Shaping a minibinder for a MarR-type protein

The target is an HTH marR-type domain-containing protein, from a family of helix-turn-helix regulators. Its sequence is: MKDGHLLAHHIRLLNGRIFQKLLSQDPEALYRGEQGKILAVLWNSETGCATATDIALATGLANNTLTTMIKKLEEQKLVIVSPCGKDKRKKYLVLTELGKSQKEVGHRVSQKLDTIFYKGFSEEEIHQFEGFQERILANLKEKGNEV

The site spans short strands, their neighboring loops and parts of the flanking helices. The binder has 92 residues and begins with no reliable placement on the target. Its starting sequence is: SQELIDEGRDVGIPVVMAQYSESKVSNLGTDLLIALKDAAAGKYDLKKIIDLLRQIIANGKKALKTAPESKKKAYRDAIAETEKLAKKFEAQ

In silico complex, binder last:
């Protein structure tokens, strides 16, 4: 009996809930869990900025959800939204210094979650498990490109 | 002056991209974009915009001194464009 994709769904829900709780306990945290998806795109960029379209592609977030979350990040002064002067249809999200500082917050919350997630696992077991996850991810990405 | 705000945005975004990994000067591009956003919303602070542009120019000249030869022309061109823009704002 193959329950792997149902287990992965449940793991994702609990992982998200626990991450949010750990994030809320961090006194320097200024964002909530789902906003971290947007910030991570910017943190991992070479330039500290990305277009709203690039963020939608990278995160998979629906446009109306993305719009709401970006407005909140801007209100919190974690990002700036700037139209391109030459093409106002093109909008850039740009990390502020405050938004950059939240990368370290996210990192240490992730580390706490890792100790819960992998409790009792050996390094070899973790390596093997993540290898299997990468294979599954590749299969899903291949099918997604066809639809 | 909407044309000047748009020209400022086209300066600010490349500055953010060029200075993202630099330490203490990484704020100038974002500060300019914030000031231009405020100006577009009716909170025009000409002195702040000019000061930010002059700081971007000064930091660009400092960066030019240590830039790889392959990038020096791009730095000189960006500095010249920013100086032209600063003069346009100063003439307001």
């Amino acid at each position: 009996m193959k329950d792997g994709h149902l287990l992965a769904h449940h793991i994702r829900l609990l992982n998200g809930r626990i991450f949010q709780k750990l994030l809320s306990q961090d006194p320097e945290a200024l964002y909530r869990g789902e906003q971290g998806k947007i910030l991570a795109v910017l943190w991992n960029s070479e330039t500290g900025c990305a277009t709203a379209t690039d963020i939608a592609l990278a995160t998979g977030l629906a446009n109306n959800t993305l719009t709401t979350m970006i407005k909140k990040l801007e209100e919190q002064k974690l990002v700036i939204v700037s139209p391109c002067g030459k093409d106002k249809r093109k909008k850039y999200l740009v990390l502020t210094e405050l938004g950059k500082s939240q990368k370290e917050v996210g990192h240490r919350v992730s580390q706490k979650l890792d100790t819960i997630f992998y409790k009792g696992f050996s390094e070899e077991e973790i390596h093997q498990f993540e290898g299997f996850q990468e294979r599954i991810l590749a299969n899903l990405k291949e099918k997604g490109n066809e639809v | 002056s909407q044309e000047l705000i748009d020209e400022g945005r086209d300066v600010g975004i490349p500055v953010v991209m060029a200075q993202y990994s630099e330490s203490k000067v990484s704020n100038l591009g974002t500060d300019l974009l914030i000031a231009l956003k405020d100006a577009a919303a009716g909170k025009y602070d000409l002195k702040k915009i000019i000061d930010l542009l002059r700081q971007i120019i000064a930091n660009g000249k400092k960066a030019l001194k240590t830039a790889p030869e392959s990038k020096k022309k791009a730095y000189r061109d960006a500095i010249a464009e920013t100086e032209k823009l600063a003069k346009k704002f100063e003439a307001q």

All structures and binding effects here are computed, and would take experiments to confirm. Each variant makes swaps in the template, the best binder so far.

Problem: Is D6P/L33A expected to enhance or reduce affinity?

Solution: It is expected to reduce it. Neither version docks reliably, so contacts cannot explain why. Proline may disturb binder helix 1, and alanine removes hydrophobic bulk from helix 2.

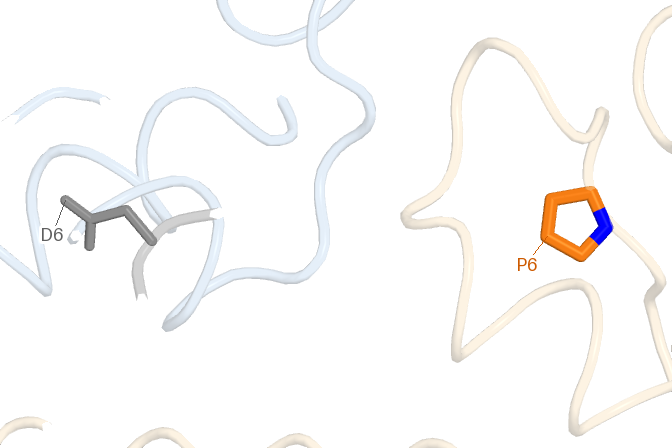
D6P with the old binder overlaid on the new pose and no target residue close enough to draw; close-ups show old side chains in gray, new ones in orange and target residues in blue. These views use one predicted model apiece and draw its polar contacts as dashes; only those that persist from model to model count as bonds in the text.

Problem: Does I13Y/Y20D leave predicted binding increased, decreased or unchanged?

Solution: Decreased. These swaps enlarge a side chain in binder helix 1 and add a charge to the following loop, but there is still no dependable interface to interpret.

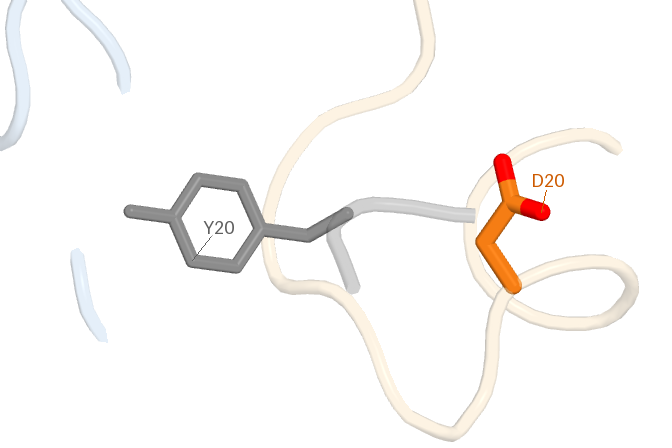
Y20D with the old binder overlaid on the new pose and no target residue in range.

Problem: Would Y20H/I34L strengthen the binder's grip?

Solution: Yes, modelled binding strengthens, and a credible pose appears. The binder's loop residue H20 rests against target E46, T47 and G48, while L34 in helix 2 meets target I80. The smaller polar ring may suit that target loop, or leucine may fit the hydrophobic contact better. Both swaps enter the template.

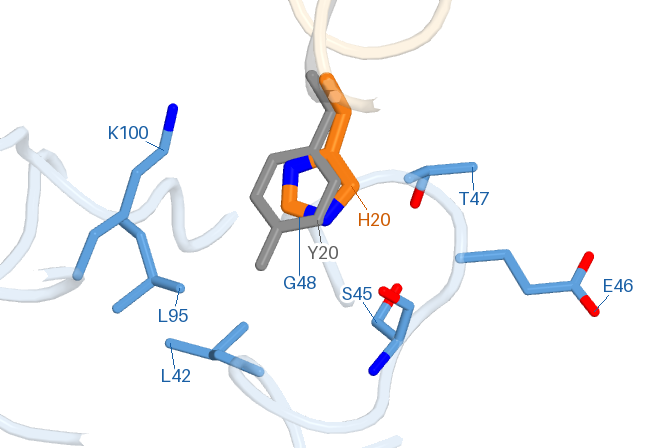
Y20H with target L42, S45, E46, T47, G48, L95 and K100.

Problem: If we make M17Q/T66A, do we lose affinity?

Solution: No, predicted affinity holds about level. Binder Q17 retains methionine's contacts with target T47 and C49 but loses target Y92, and binder V16 leaves target C49. Position 66, in binder helix 3, makes no lasting contact either way. The template stays as it is.

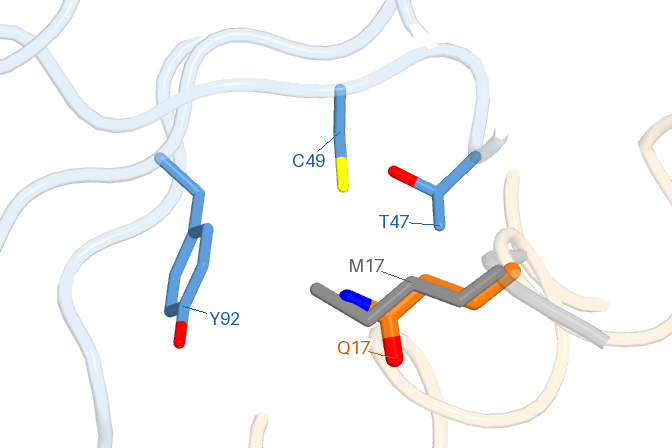
M17Q with target T47, C49 and Y92.

Problem: Should we expect R9H/M17Q/S26Y to enhance or reduce affinity?

Solution: The prediction is enhancement. Binder H9 keeps arginine's contact with target P83 and adds a hydrogen bond to target S82. Where serine had no stable partner, binder Y26 hydrogen-bonds to the target's L95 backbone and lies against its K100. Elsewhere, binder I13 reaches target S82, and binder H20 and K37 bond to the target backbone at E46 and V81, respectively, though packing against target V94 and G48 is lost.

M17Q was part of the previous, neutral variant, so the new interactions at 9 and 26 seem the likelier cause. All three swaps carry forward.

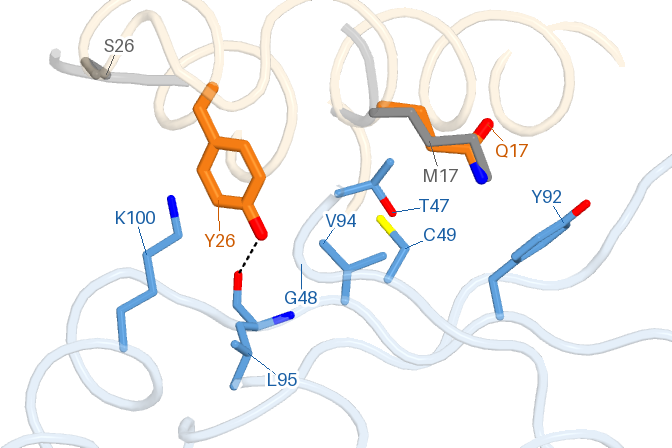
M17Q and S26Y with target T47, C49, Y92, L95 and K100 among the residues drawn.

Problem: Is binding increased, decreased or unchanged by D6G/D10P/K37R?

Solution: Predicted binding is sharply decreased, and the pose becomes uncertain. In the template, binder D6 pairs with target K88, binder D10 bonds to the backbone of target G85 and K86, and binder K37 pairs with target E74. Besides removing both aspartates, glycine and proline may destabilize helix 1.

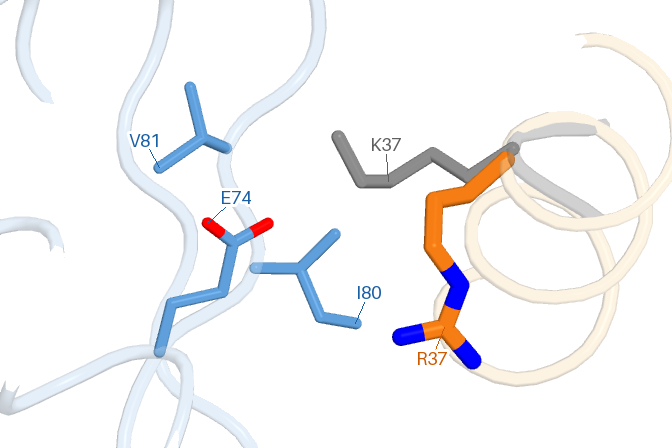
K37R overlaid on the earlier pose, with target E74, I80 and V81.

Problem: Would Q19F/A40E tighten the hold on the target?

Solution: Yes, computed binding is much stronger, although the contacts do little to explain it. Binder position 19 has no consistent partner before or after, and E40 only grazes target P83, where alanine made no lasting contact. Binder V16 shifts from target C49 to V94, and binder K37 adds packing against target V81. The benefit may be indirect. Both swaps join the template.

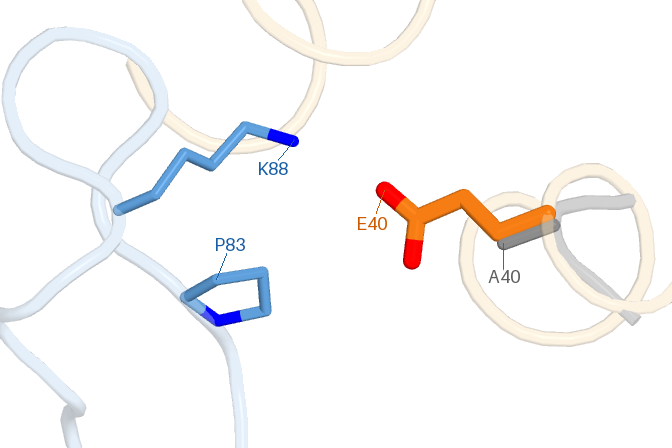
A40E with target P83 and K88.

Problem: Do we lose affinity with Q17S/K37E/E40D?

Solution: Yes, predicted affinity falls steeply, with no trustworthy pose left. Binder K37 formed a salt bridge with target E74, which glutamate would probably repel. The other swaps shorten side chains that reached target T47, C49 and, faintly, P83, so they may contribute.

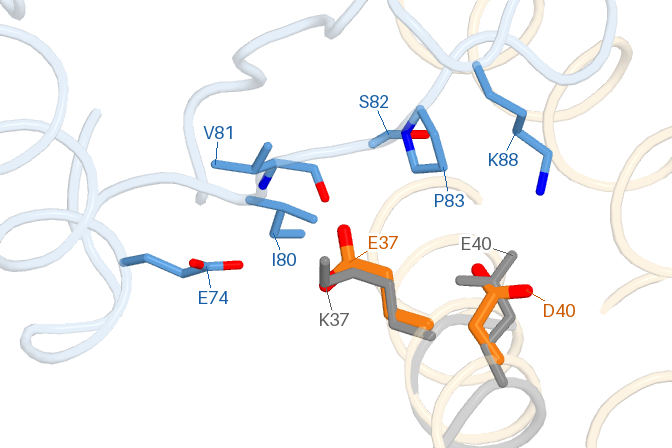
K37E and E40D overlaid on the earlier pose, with target E74, I80 through P83, and K88.

Problem: Is H20N/Y26N/I57A expected to be affinity-enhancing or affinity-reducing?

Solution: It is expected to be neither. Binder N20 stays against target T47, bonds to the target backbone at E46 instead of T47, and adds a hydrogen bond to target K100. Binder N26 gives up tyrosine's packing and its bond to target L95, but also bonds to K100. New polar contacts may offset the lost rings. Binder position 57 has no stable target contact in either form, and the template is unchanged.

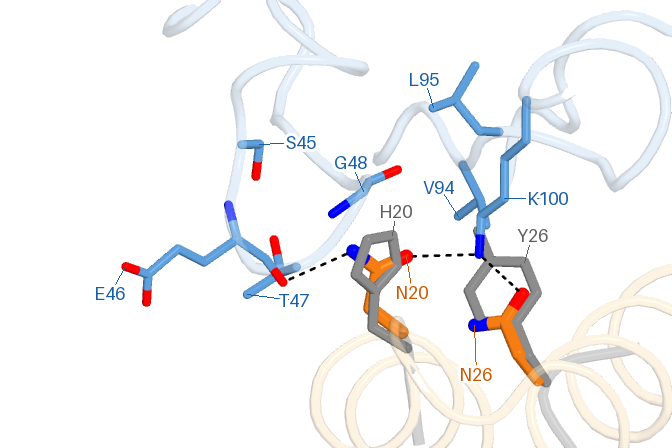
H20N and Y26N with target S45 through G48, V94, L95 and K100.

Problem: Does K37L/E40D increase binding, decrease it or leave it unchanged?

Solution: Modelled binding is greatly decreased, and the binder no longer docks convincingly. Leucine can supply neither lysine's salt bridge to target E74 nor its hydrogen bond to the target's V81 backbone. That is a plausible cause, though E40D, near target P83, again comes along and cannot be excluded.

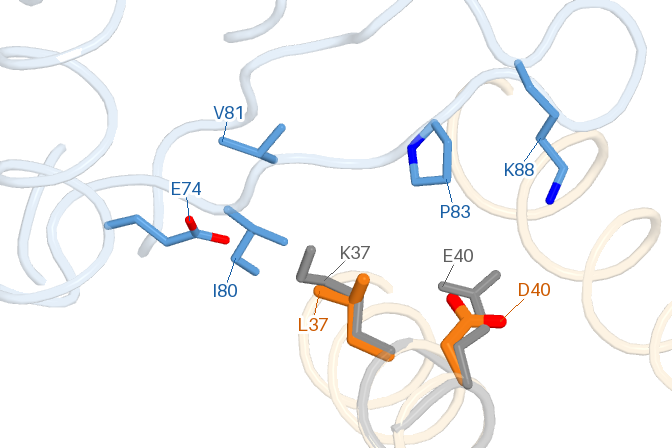
K37L and E40D overlaid on the earlier pose, with target E74, I80, V81, P83 and K88.

Problem: Would Y26D/L34I strengthen the grip?

Solution: No, the predicted grip weakens. Binder D26 gains a salt bridge with target K100 but loses the ring's packing and the bond to target L95. Binder I34 touches target I80, as leucine did. An exposed charge pair may be worth less than tyrosine's combined interactions.

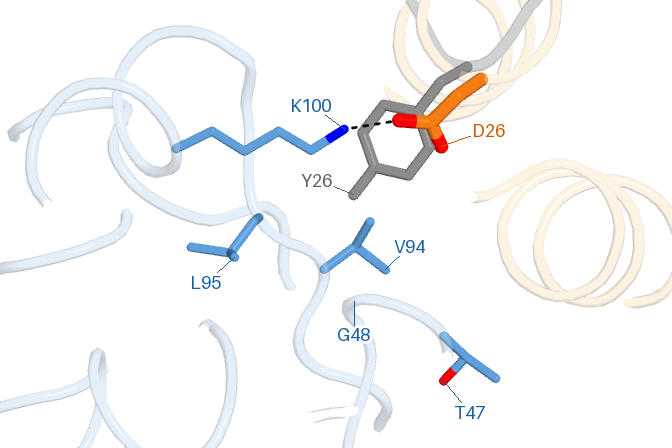
Y26D with target T47, G48, V94, L95 and K100.

Problem: If we make Q2I/Y26G, does it cost affinity?

Solution: Yes, computed affinity falls. Binder G26 loses hold of target L95 and K100, and binder I2 drops a marginal contact with target K88. New contacts from binder V16 to target C49 and binder N27 to target E97 apparently fail to compensate. The missing tyrosine seems the larger loss.

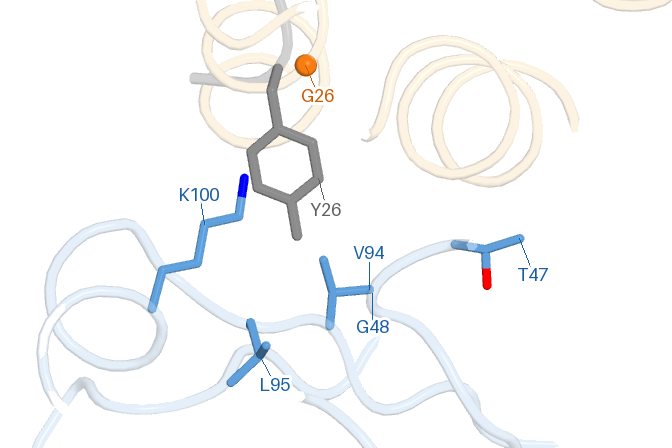
Y26G with target T47, G48, V94, L95 and K100.

Problem: Is D10A/K37R expected to raise or lower affinity?

Solution: It is expected to lower it. Binder A10 loses aspartate's hydrogen bonds to target G85 and K86. Binder R37 preserves the salt bridge with target E74 but loses both bonding and packing at target V81. The retained charge may help the pose survive, while either loss could explain the decline.

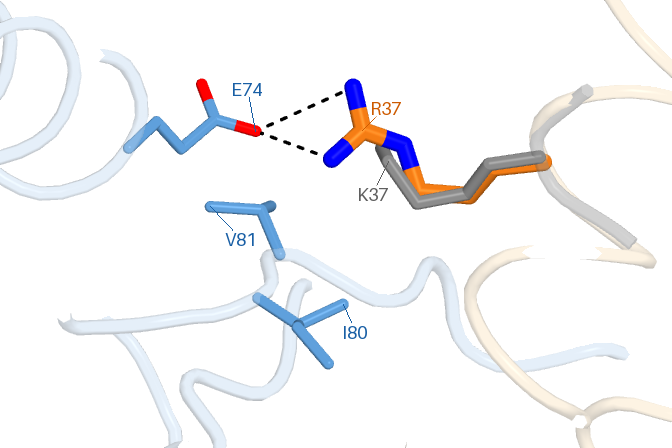
K37R with target E74, I80 and V81.

Problem: With D10Q/Y26V, is binding increased, decreased or unchanged?

Solution: Predicted binding is heavily decreased. Binder Q10 still touches target G85 but lacks the backbone hydrogen bonds, while binder V26 merely brushes target K100 and makes no bond to target L95. Packing also shifts around binder D6, V16 and L33. Loosening separate anchors together probably explains the size of the drop.

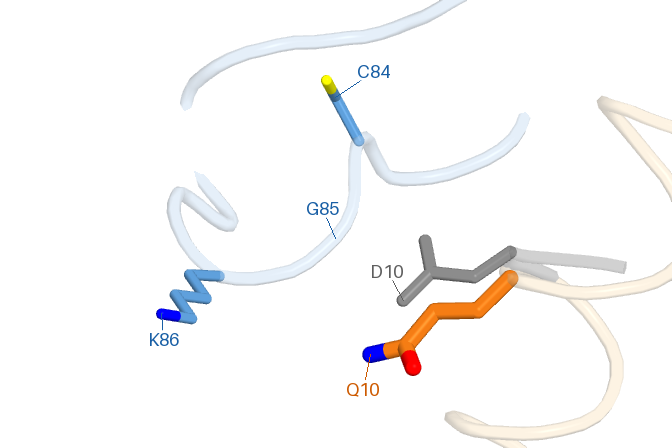
D10Q with target C84, G85 and K86.

Problem: Would H9L/D10T give a firmer grip?

Solution: No, the modelled grip is far weaker. Binder L9 stays against target P83 but loses the hydrogen bond to target S82. Binder T10 only skims target C84 and G85, without aspartate's bonds. Binder D6 also loses its salt bridge to target K88, and binder L33 leaves target S82. This stretch appears to need polar partners as well as packing.

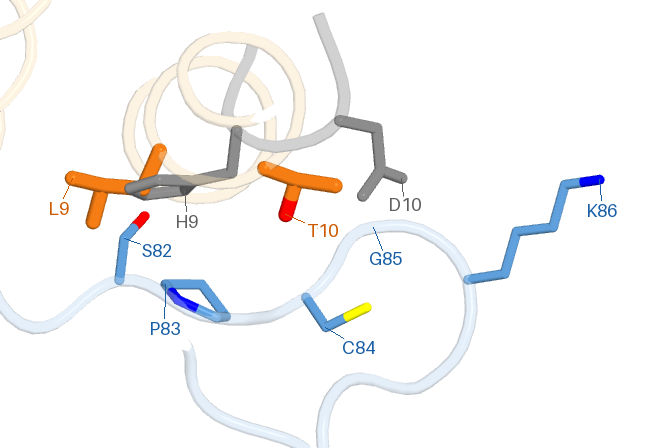
H9L and D10T with target S82 through K86.

Problem: If we make N27Y/K37W, do we lose affinity?

Solution: Yes, predicted affinity plunges, and the placement becomes unreliable. Binder N27 had only a glancing contact with target E97, whereas binder K37 engaged target E74 and V81. Replacing that lysine with a bulky neutral ring is the likelier cause, though the swaps are not separated.

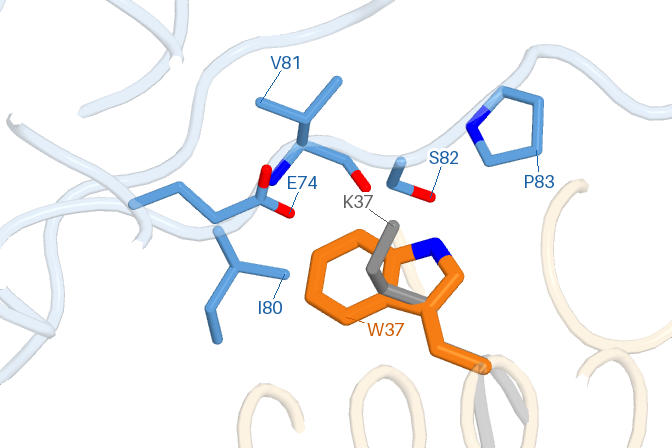
K37W overlaid on the earlier pose, with target E74 and I80 through P83.

The best design carries R9H/M17Q/Q19F/Y20H/S26Y/I34L/A40E. It has a confidently modelled interface and is predicted to bind far better than the start. Its sequence is: SQELIDEGHDVGIPVVQAFHSESKVYNLGTDLLLALKDAEAGKYDLKKIIDLLRQIIANGKKALKTAPESKKKAYRDAIAETEKLAKKFEAQ

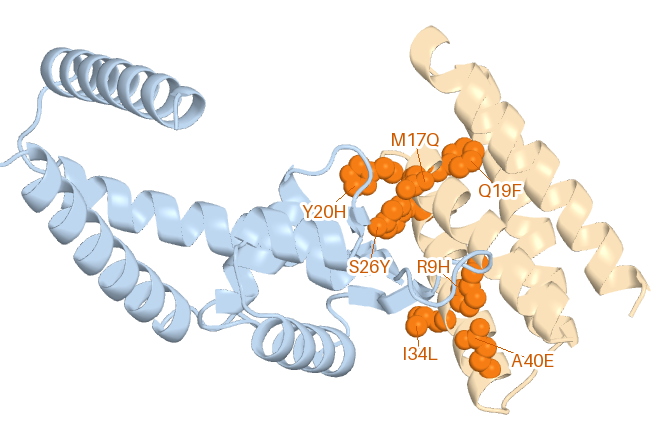
The final complex, with the target in pale blue, the binder in pale orange and side chains that differ from the start as orange spheres.

The predictions favor a binder that offers hydrogen bonds to this target's exposed backbone. On binder helix 1, that means a short acidic D10 for target G85 and K86, supported by H9 bonding to target S82 and D6 pairing with target K88. On helix 2, they favor K37, which reaches both target E74 and V81, and Y26, which spans target L95 and K100. The binder's loop suits a polar residue such as H20, and asparagines at 20 and 26 are tolerated together.

Between these anchors, binder I13, V16, Q17, T30, L33 and L34 cover the target's strands with largely hydrophobic packing. Binder F19 and E40 are favored as a pair, for unclear reasons. Because the swaps come in combinations, individual preferences remain inferences, but the predictions argue against replacing D10, removing the positive charge at 37, putting glycine, valine or aspartate at 26, or introducing proline into helix 1.